# Substitutions in a minibinder against chicken midkine

The target is midkine from Gallus gallus.

Target sequence: AKAKKEKMKKEGSECQDWHWGPCIPNSKDCGLGYREGSCGDESRKLKCKIPCNWKKKFGADCKYKFESWGGCSAKTGVKTRSGILKKALYNAECEEVVYVSKPCTAKMKAKAKAKKGKGKD

Starting binder sequence: GLFDYFFRNASRRVRRMLRRAMRYNSYFRRYFENFLEYRLEGEDREEQEEYLERIFARLLRRVLRFILRYYYGMSDRQIRRLLNQ

Co-folded model of the target and the binder:
């Protein structure tokens, strides 16, 4: 009974219910690292690697220069502006012009007579 | 920072995807903020918000796939199954 903790797992696979954590880089946000696993009282580390070129891989591939917002349309409840392609990186396929819309509150105070939503004040 | 700003102002669909990503990787926030700063360098904050809203879901899916594949070692099949549920 005193030696029941002597079954050290020097070689493999006595435990069959390993639970693995994520890869953790040794430094910075990427590069070589390890992931820890546990199974009962045992733990192990496995080497892993996270690519360091994540910026290029997910790409600032299309950067736009946007114009000022147009007015808030009371008809649609949105304001719109266009952006013109400023820079395409890494052979990205970019639209030359894009349009974006944003909800806005063009709420004129229409509580007066309700007959005229245009307050001249 | 940028992540908190976009999280509060993002559409419901985008917020859902962000929550899923954060559940799977404690480093996701850092990767996402670095990605945003890189893509939005030099833009004012309001422009950054609307631009990201337009294309964010596609970019977020790519970031989630990267995290699940390289941080968690998932296969393409496992990732597809998780992200398409």
């Amino acid at each position: 009974a005193k030696a029941k903790k002597e079954k050290m797992k020097k070689e493999g696979s006595e435990c069959q219910d390993w639970h693995w954590g994520p890869c953790i880089p040794n430094s910075k946000d990427c590069g070589l690292g390890y992931r820890e696993g546990s199974c009962g009282d045992e733990s192990r580390k496995l080497k892993c690697k996270i690519p360091c070129n994540w910026k290029k891989k997910f790409g600032a591939d299309c950067k736009y220069k946007f114009e000022s917002w147009g007015g808030c349309s009371a008809k649609t409840g949105v304001k719109t502006r266009s952006g013109i392609l400023k820079k395409a990186l890494y052979n990205a396929e970019c639209e030359e012009v894009v349009y974006v819309s944003k909800p806005c509150t063009a709420k004129m105070k229409a509580k007066a007579k309700a007959k005229k939503g245009k307050g001249k004040d | 920072g940028l992540f908190d700003y976009f999280f509060r102002n993002a559409s419901r669909r985008v917020r859902r995807m962000l929550r899923r990503a954060m559940r799977y990787n404690s480093y996701f926030r850092r990767y996402f903020e670095n990605f945003l700063e890189y893509r939005l360098e030099g833009e004012d904050r309001e422009e950054q918000e609307e631009y990201l809203e337009r294309i964010f879901a596609r970019l977020l899916r790519r970031v989630l796939r990267f995290i699940l594949r390289y941080y968690y070692g998932m296969s393409d099949r496992q990732i597809r199954r998780l992200l398409n549920q």

All structures and changes in binding described here are computed predictions, and none has been confirmed by measurement.

## Mutant 1: tyrosine 72 to phenylalanine

The starting sequence is our working design. It has no reliable modelled position on midkine, so we cannot say what its Tyr72, in helix 5, touches. With phenylalanine here, the binder is predicted to grip the target about the same. Removing the ring's hydroxyl leaves the docking uncertain, and the substitution is not kept.

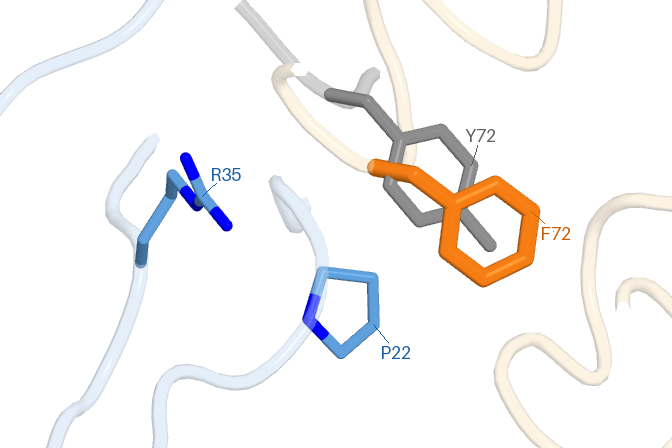
Tyrosine 72 to phenylalanine, with the old side chain in gray, the new one in orange, and target residues Pro22 and Arg35 in blue. Throughout, dashed lines are the polar contacts of just the one model drawn; the discussion ignores those that don't recur across predictions.

## Mutant 2: arginine 39 to leucine

Binder Arg39, in helix 3, has no known partner. Under the change to leucine, predicted binding is essentially unaffected. Trading a positive charge for a hydrophobic side chain does not settle the binder onto a site, and arginine stays.

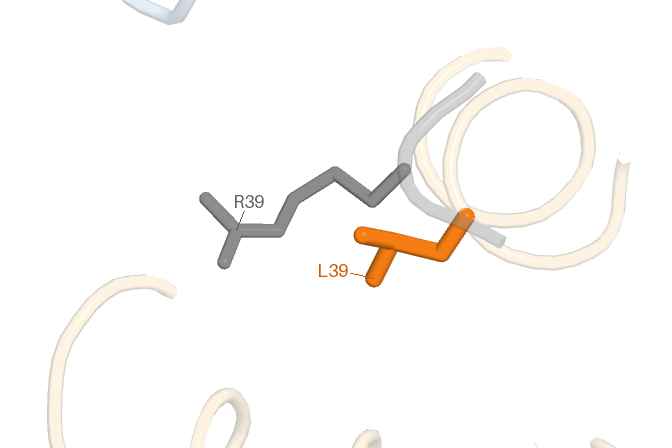
Arginine 39 to leucine, with the old binder overlaid on the new pose and no target residue close enough to draw.

## Mutant 3: arginine 30 to serine

Small, polar serine replaces binder Arg30, another helix 3 residue whose contacts are unknown. The computed consequence is weakened binding, so the mutant is dropped. There are no trustworthy contacts to explain this, although serine favors helices less than arginine does and may loosen the fold.

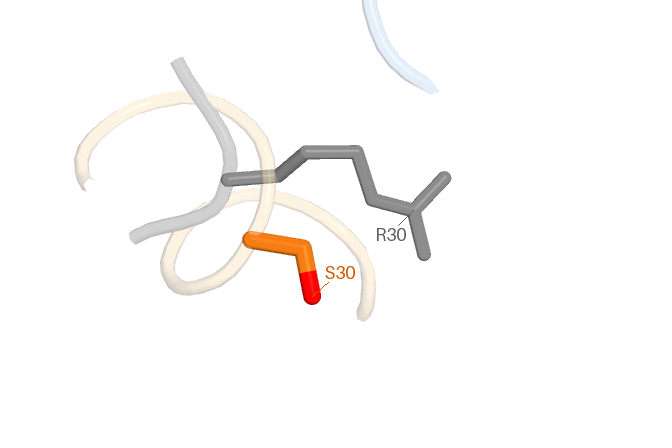
Arginine 30 to serine, with the old binder overlaid on the new pose and no target residue within drawing range.

## Mutant 4: arginine 39 to valine

Binder Arg39, still without an assigned partner, now becomes valine. Set against the working design, this variant probably binds more weakly in the prediction, and it is not adopted. Its placement remains unclear. Unlike the tolerated leucine, valine branches right beside the backbone, which may suit helix 3 poorly.

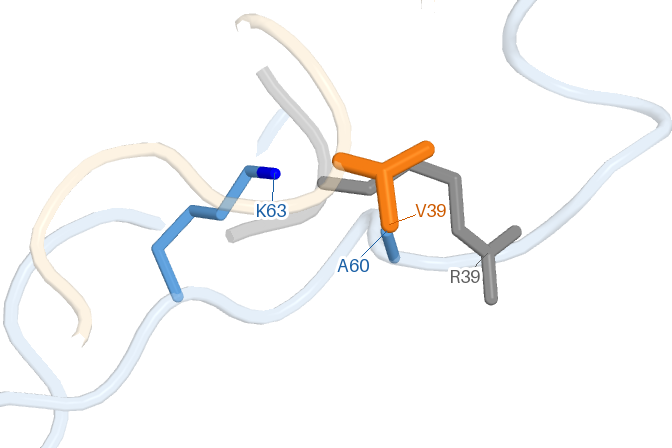
Arginine 39 to valine near target Ala60 and Lys63, with the old binder overlaid on the new pose.

## Mutant 5: tyrosine 70 to phenylalanine

Binder Tyr70 lies in helix 5, its contacts unresolved. In the phenylalanine variant, the binder's predicted hold on the target is about unchanged. The docking is still too uncertain to show any role for the hydroxyl, and tyrosine remains.

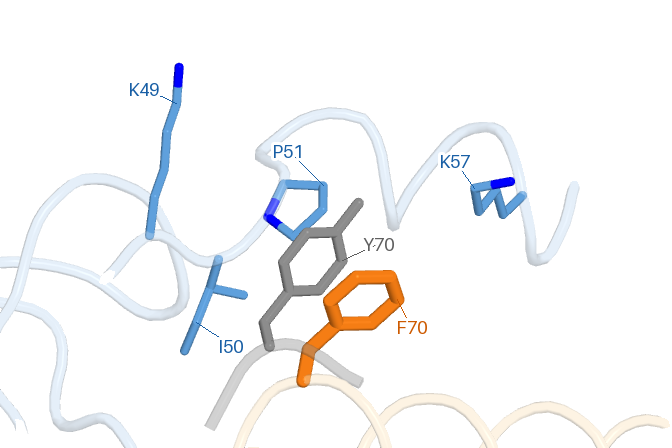
Tyrosine 70 to phenylalanine, with target Lys49, Ile50, Pro51 and Lys57.

## Mutant 6: tyrosine 51 to glutamate

Binder Tyr51, in helix 4, has no contacts we can assign. With negatively charged glutamate in its place, the binder is expected to grip about as well as before. Midkine is rich in lysine, but this added acid produces no definite binding arrangement and is not kept.

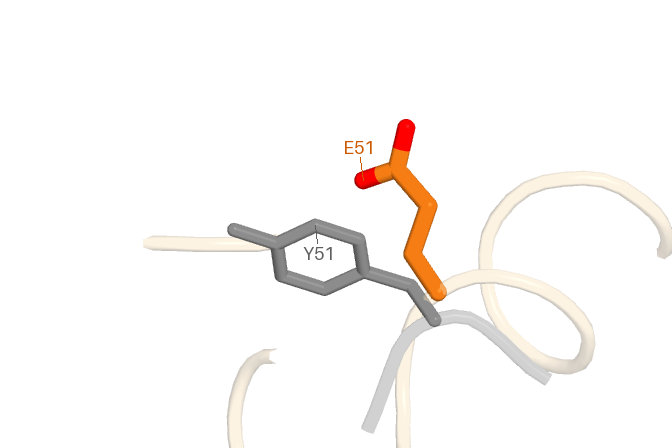
Tyrosine 51 to glutamate, with the old binder overlaid on the new pose and no target residue near enough to show.

## Mutant 7: arginine 30 to histidine

Binder Arg30, its partners still unknown, is exchanged for histidine. Under this substitution, modelled binding is worse, and arginine stays. Again there is no dependable interface to inspect. Histidine and serine are both shorter than arginine, largely uncharged and less inclined to form helices, so any of these properties could matter.

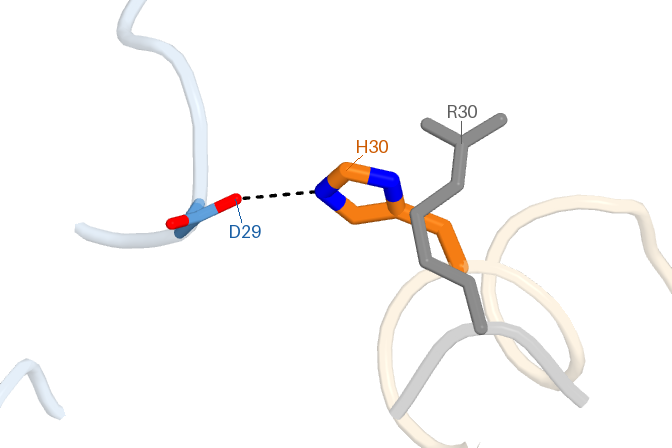
Arginine 30 to histidine, with target Asp29.

## Mutant 8: glutamate 50 to tyrosine

Aromatic tyrosine replaces binder Glu50, a helix 4 residue with no established contacts. The predicted consequence is preserved binding. The complex remains poorly defined, and the starting sequence is still the working design.

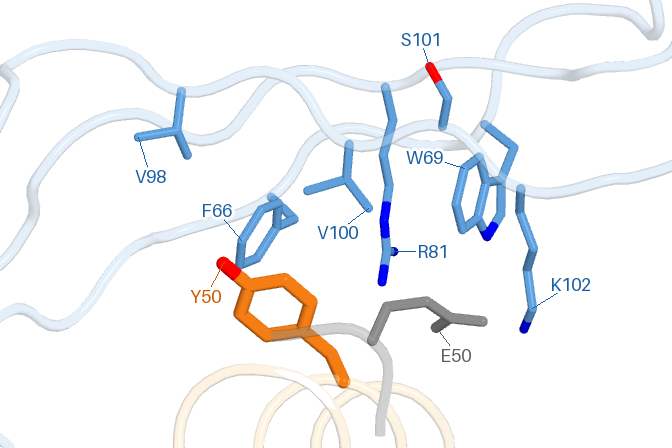
Glutamate 50 to tyrosine, with target residues including Phe66, Trp69, Arg81, Val100 and Lys102.

## Mutant 9: glutamate 43 to tyrosine and tyrosine 72 to phenylalanine

Binder Glu43, in a loop, becomes tyrosine, while Tyr72 in helix 5 becomes phenylalanine. Neither old residue has a known partner. Compared with the working design, the variant is predicted to bind tighter, and both substitutions are carried forward.

The binder now has a credible position on midkine. Its Tyr43 hydrogen-bonds to the backbone of target Tyr64, and its Phe72 rests against target Pro22 while making a backbone hydrogen bond to target Arg35. Aromatic rings often stack well on proline. Since Phe72 alone makes little difference, the gain plausibly comes from Tyr43 or from the pair together, but Tyr43 is not tested alone.

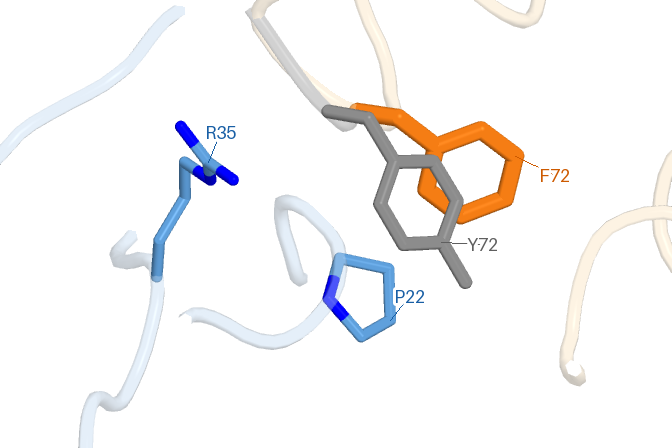
Tyrosine 72 to phenylalanine in the double mutant, with target Pro22 and Arg35.

## Mutant 10: valine 63 to methionine

Binder Val63, in helix 5, sits against target Phe58. In the methionine variant, the binder's computed hold is slightly stronger, and this becomes the working design. Met63 touches the same ring, and binder Tyr38 gains a contact with target Gly59. The longer, more flexible methionine may fit the aromatic surface a little better.

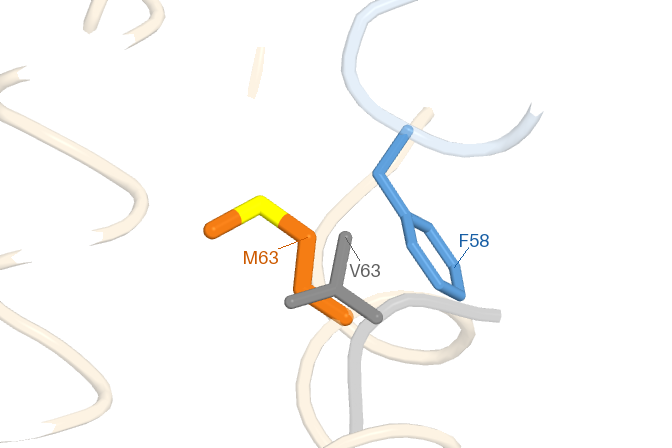
Valine 63 to methionine, with target Phe58.

## Mutant 11: alanine 57 to glycine

Binder Ala57 is a loop residue that makes no consistent contact with midkine. With glycine there, the binder is predicted to grip better, and the substitution is kept. Gly57 has no lasting contact either, but a salt bridge appears between binder Glu46 and target Arg81. Glycine allows backbone angles that alanine disfavors, so the loop may let the neighboring helices settle differently.

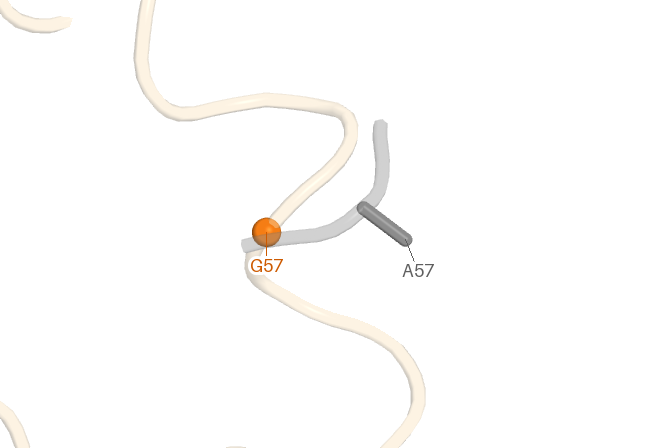
Alanine 57 to glycine, with the old binder overlaid on the new pose and no target residue close enough to draw.

## Mutant 12: glutamate 50 to threonine

In the working design, Glu50 lies against target Trp69, Val100 and Lys102. Under the change to threonine, predicted binding is worse, so glutamate stays.

Thr50 instead hydrogen-bonds to target Lys120. Binder Asp44 and Glu46 gain salt bridges to target Arg81 and Lys102, respectively, but binder Arg39 lets go of target Gly59 and binder Glu46 loses its hydrogen bond to target Trp69. New salt bridges evidently need not mean a net gain. Threonine may be too short or too awkward in a helix, which would fit the tolerance of the larger tyrosine in mutant 8, though that binder has no settled docking.

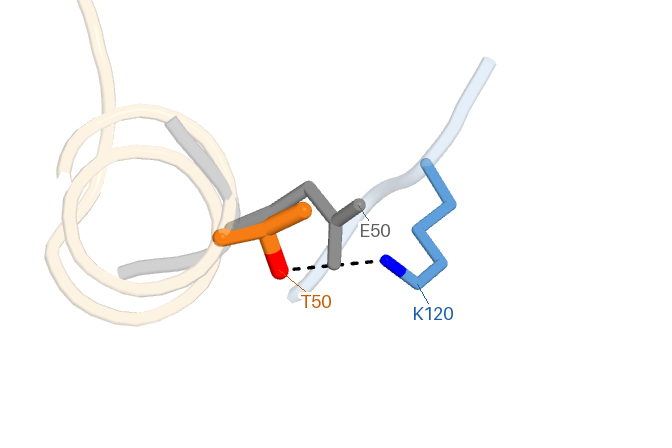
Glutamate 50 to threonine near target Lys120, with the old binder overlaid on the new pose.

## Mutant 13: tyrosine 31 to isoleucine, arginine 39 to leucine and phenylalanine 56 to lysine

In binder helix 3, Tyr31 touches target Pro22, while Arg39 lies against target Gly59 and Ala60 and hydrogen-bonds to the Gly59 backbone. Binder Phe56, in a loop, has no regular target partner. They become isoleucine, leucine and lysine, respectively. The modelled consequence is strengthened binding, and all three join the working design.

Binder Ile31 keeps the Pro22 contact. Binder Leu39 nestles against target Phe58 and Ala60 and makes a backbone hydrogen bond to target Lys63, while binder Lys56 finds no steady partner. Binder Glu46 loses its links to target Trp69 and Arg81, and binder Glu47 leaves target Phe66. Leucine seems suited to its nonpolar patch, but it is neutral alone in the starting sequence, and no single substitution can take the credit.

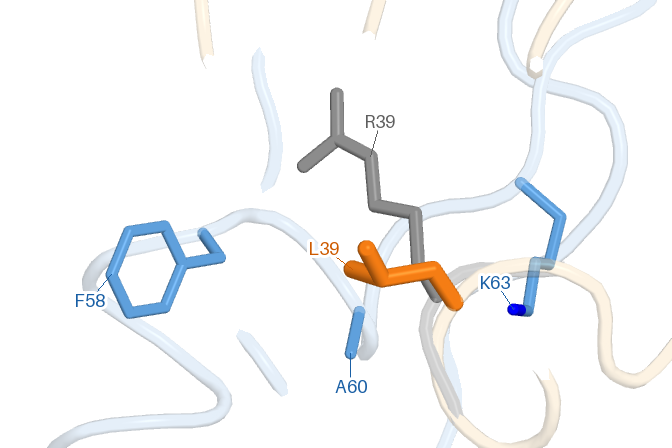
Arginine 39 to leucine in the triple mutant near target Phe58, Ala60 and Lys63, with the old binder overlaid on the new pose.

## Mutant 14: arginine 69 to lysine

Binder Arg69, in helix 5, has no persistent target contact, and lysine retains its charge. The variant and the working design are expected to bind about the same, so arginine stays. Lys69 is likewise unengaged. Contacts shift around binder Tyr38, Tyr43 and Glu50, apparently with little net effect.

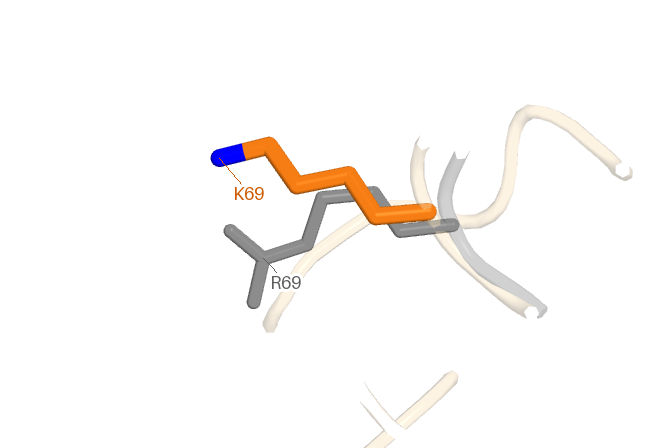
Arginine 69 to lysine, with no target residue near enough to show.

## Mutant 15: glutamate 53 to arginine

Binder Glu53, in helix 4, has no stable contact with midkine. In the arginine variant, the binder's predicted hold is stronger, and the substitution is carried forward. Arg53 has no stable contact either, and binder Tyr38 loses its contact with target Lys55, so the interface does not explain the gain. The charge reversal might act within the binder itself.

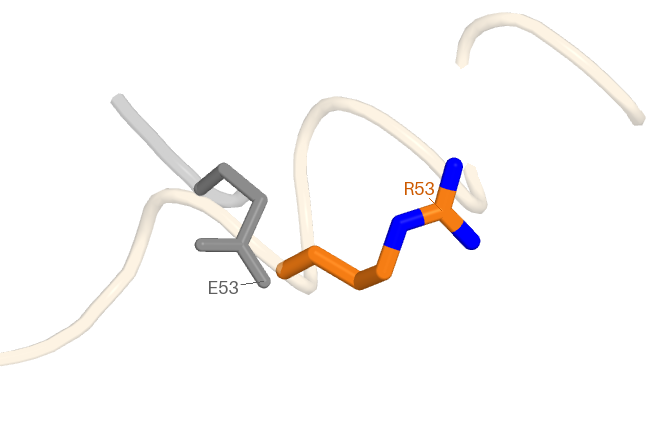
Glutamate 53 to arginine, with no target residue within drawing range.

## Mutant 16: isoleucine 31 to phenylalanine, tyrosine 43 to methionine and methionine 63 to leucine

Binder Ile31 touches target Pro22, and binder Met63 touches target Phe58. Binder Tyr43 lies along target Lys63 and Tyr64, hydrogen-bonding to the latter's backbone. With phenylalanine at 31, methionine at 43 and leucine at 63, the binder is predicted to grip worse, and none is kept.

Phe31 still meets Pro22, and Leu63 reaches target Trp54 as well as Phe58, but Met43 retains only the Lys63 contact. Elsewhere, contacts form with target His19, Trp20 and Tyr90, while binder Phe35 leaves target Phe58 and binder Tyr38 leaves target Asp29 and Trp54. Losing the tyrosine's ring and hydrogen bond is a plausible cost, though the three effects cannot be separated.

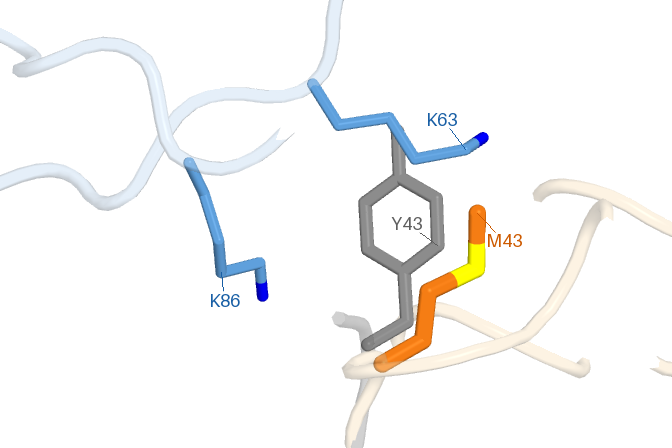
Tyrosine 43 to methionine in the triple mutant near target Lys63 and Lys86, with the old binder overlaid on the new pose.

## Mutant 17: glycine 73 to tryptophan

Binder Gly73, in the loop after helix 5, only grazes target Arg35. Under the change to tryptophan, computed binding is slightly worse, and glycine stays. Trp73 covers target Gly21, Pro22, Cys23 and Arg35, and binder Tyr38 trades target Asp29 for Lys55. However, binder Glu50 loses its salt bridge to target Arg81, and binder Tyr51 loses its hydrogen bond to the backbone of target Phe58. Accommodating the bulky ring may shift the binder at the expense of these bonds.

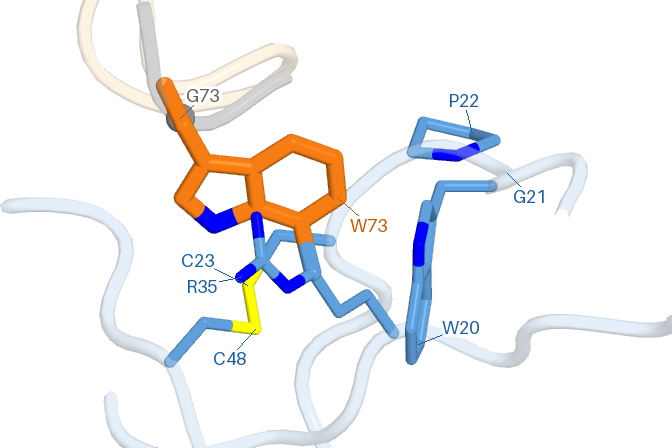
Glycine 73 to tryptophan, with target Trp20, Gly21, Pro22, Cys23, Arg35 and Cys48.

## The resulting design and what midkine wants

The best design is mutant 15: GLFDYFFRNASRRVRRMLRRAMRYNSYFRRIFENFLEYLLEGYDREEQEEYLRRIKGRLLRRMLRFILRYYFGMSDRQIRRLLNQ

It differs from the start by Ile31, Leu39, Tyr43, Arg53, Lys56, Gly57, Met63 and Phe72. Its predicted binding is far better, and its interface is modelled with moderate confidence.

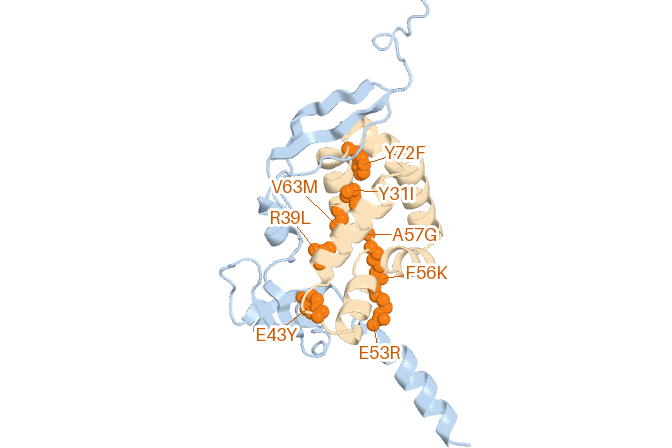
The whole final complex, with the target in pale blue, the binder in pale orange and side chains that differ from the start as orange spheres.

The predictions favor hydrophobic and aromatic side chains around target Trp54 and Phe58, supplied by binder Phe35, Tyr38, Leu39, Leu59, Met63 and Phe66. Similar chemistry covers target Pro22, Ile50 and Pro51, using binder Tyr27, Ile31, Tyr70, Tyr71 and Phe72.

They also favor well-placed polar groups. Binder tyrosines 43 and 51 hydrogen-bond to the target backbone, and binder positions 38, 39 and 41 make backbone hydrogen bonds to target Lys63. Binder glutamates 47 and 50 pair with target Lys86 and Arg81, respectively. Outside these contacts, glycine at binder position 57 and arginine at 53 are preferred, as is arginine at 30 in the starting sequence.

The predictions argue against serine or histidine at binder position 30, threonine at 50, the combination of Phe31, Met43 and Leu63, probably valine at 39 and, mildly, tryptophan at 73. They favor judging each substitution across the whole interface, because a new local contact can come with losses elsewhere.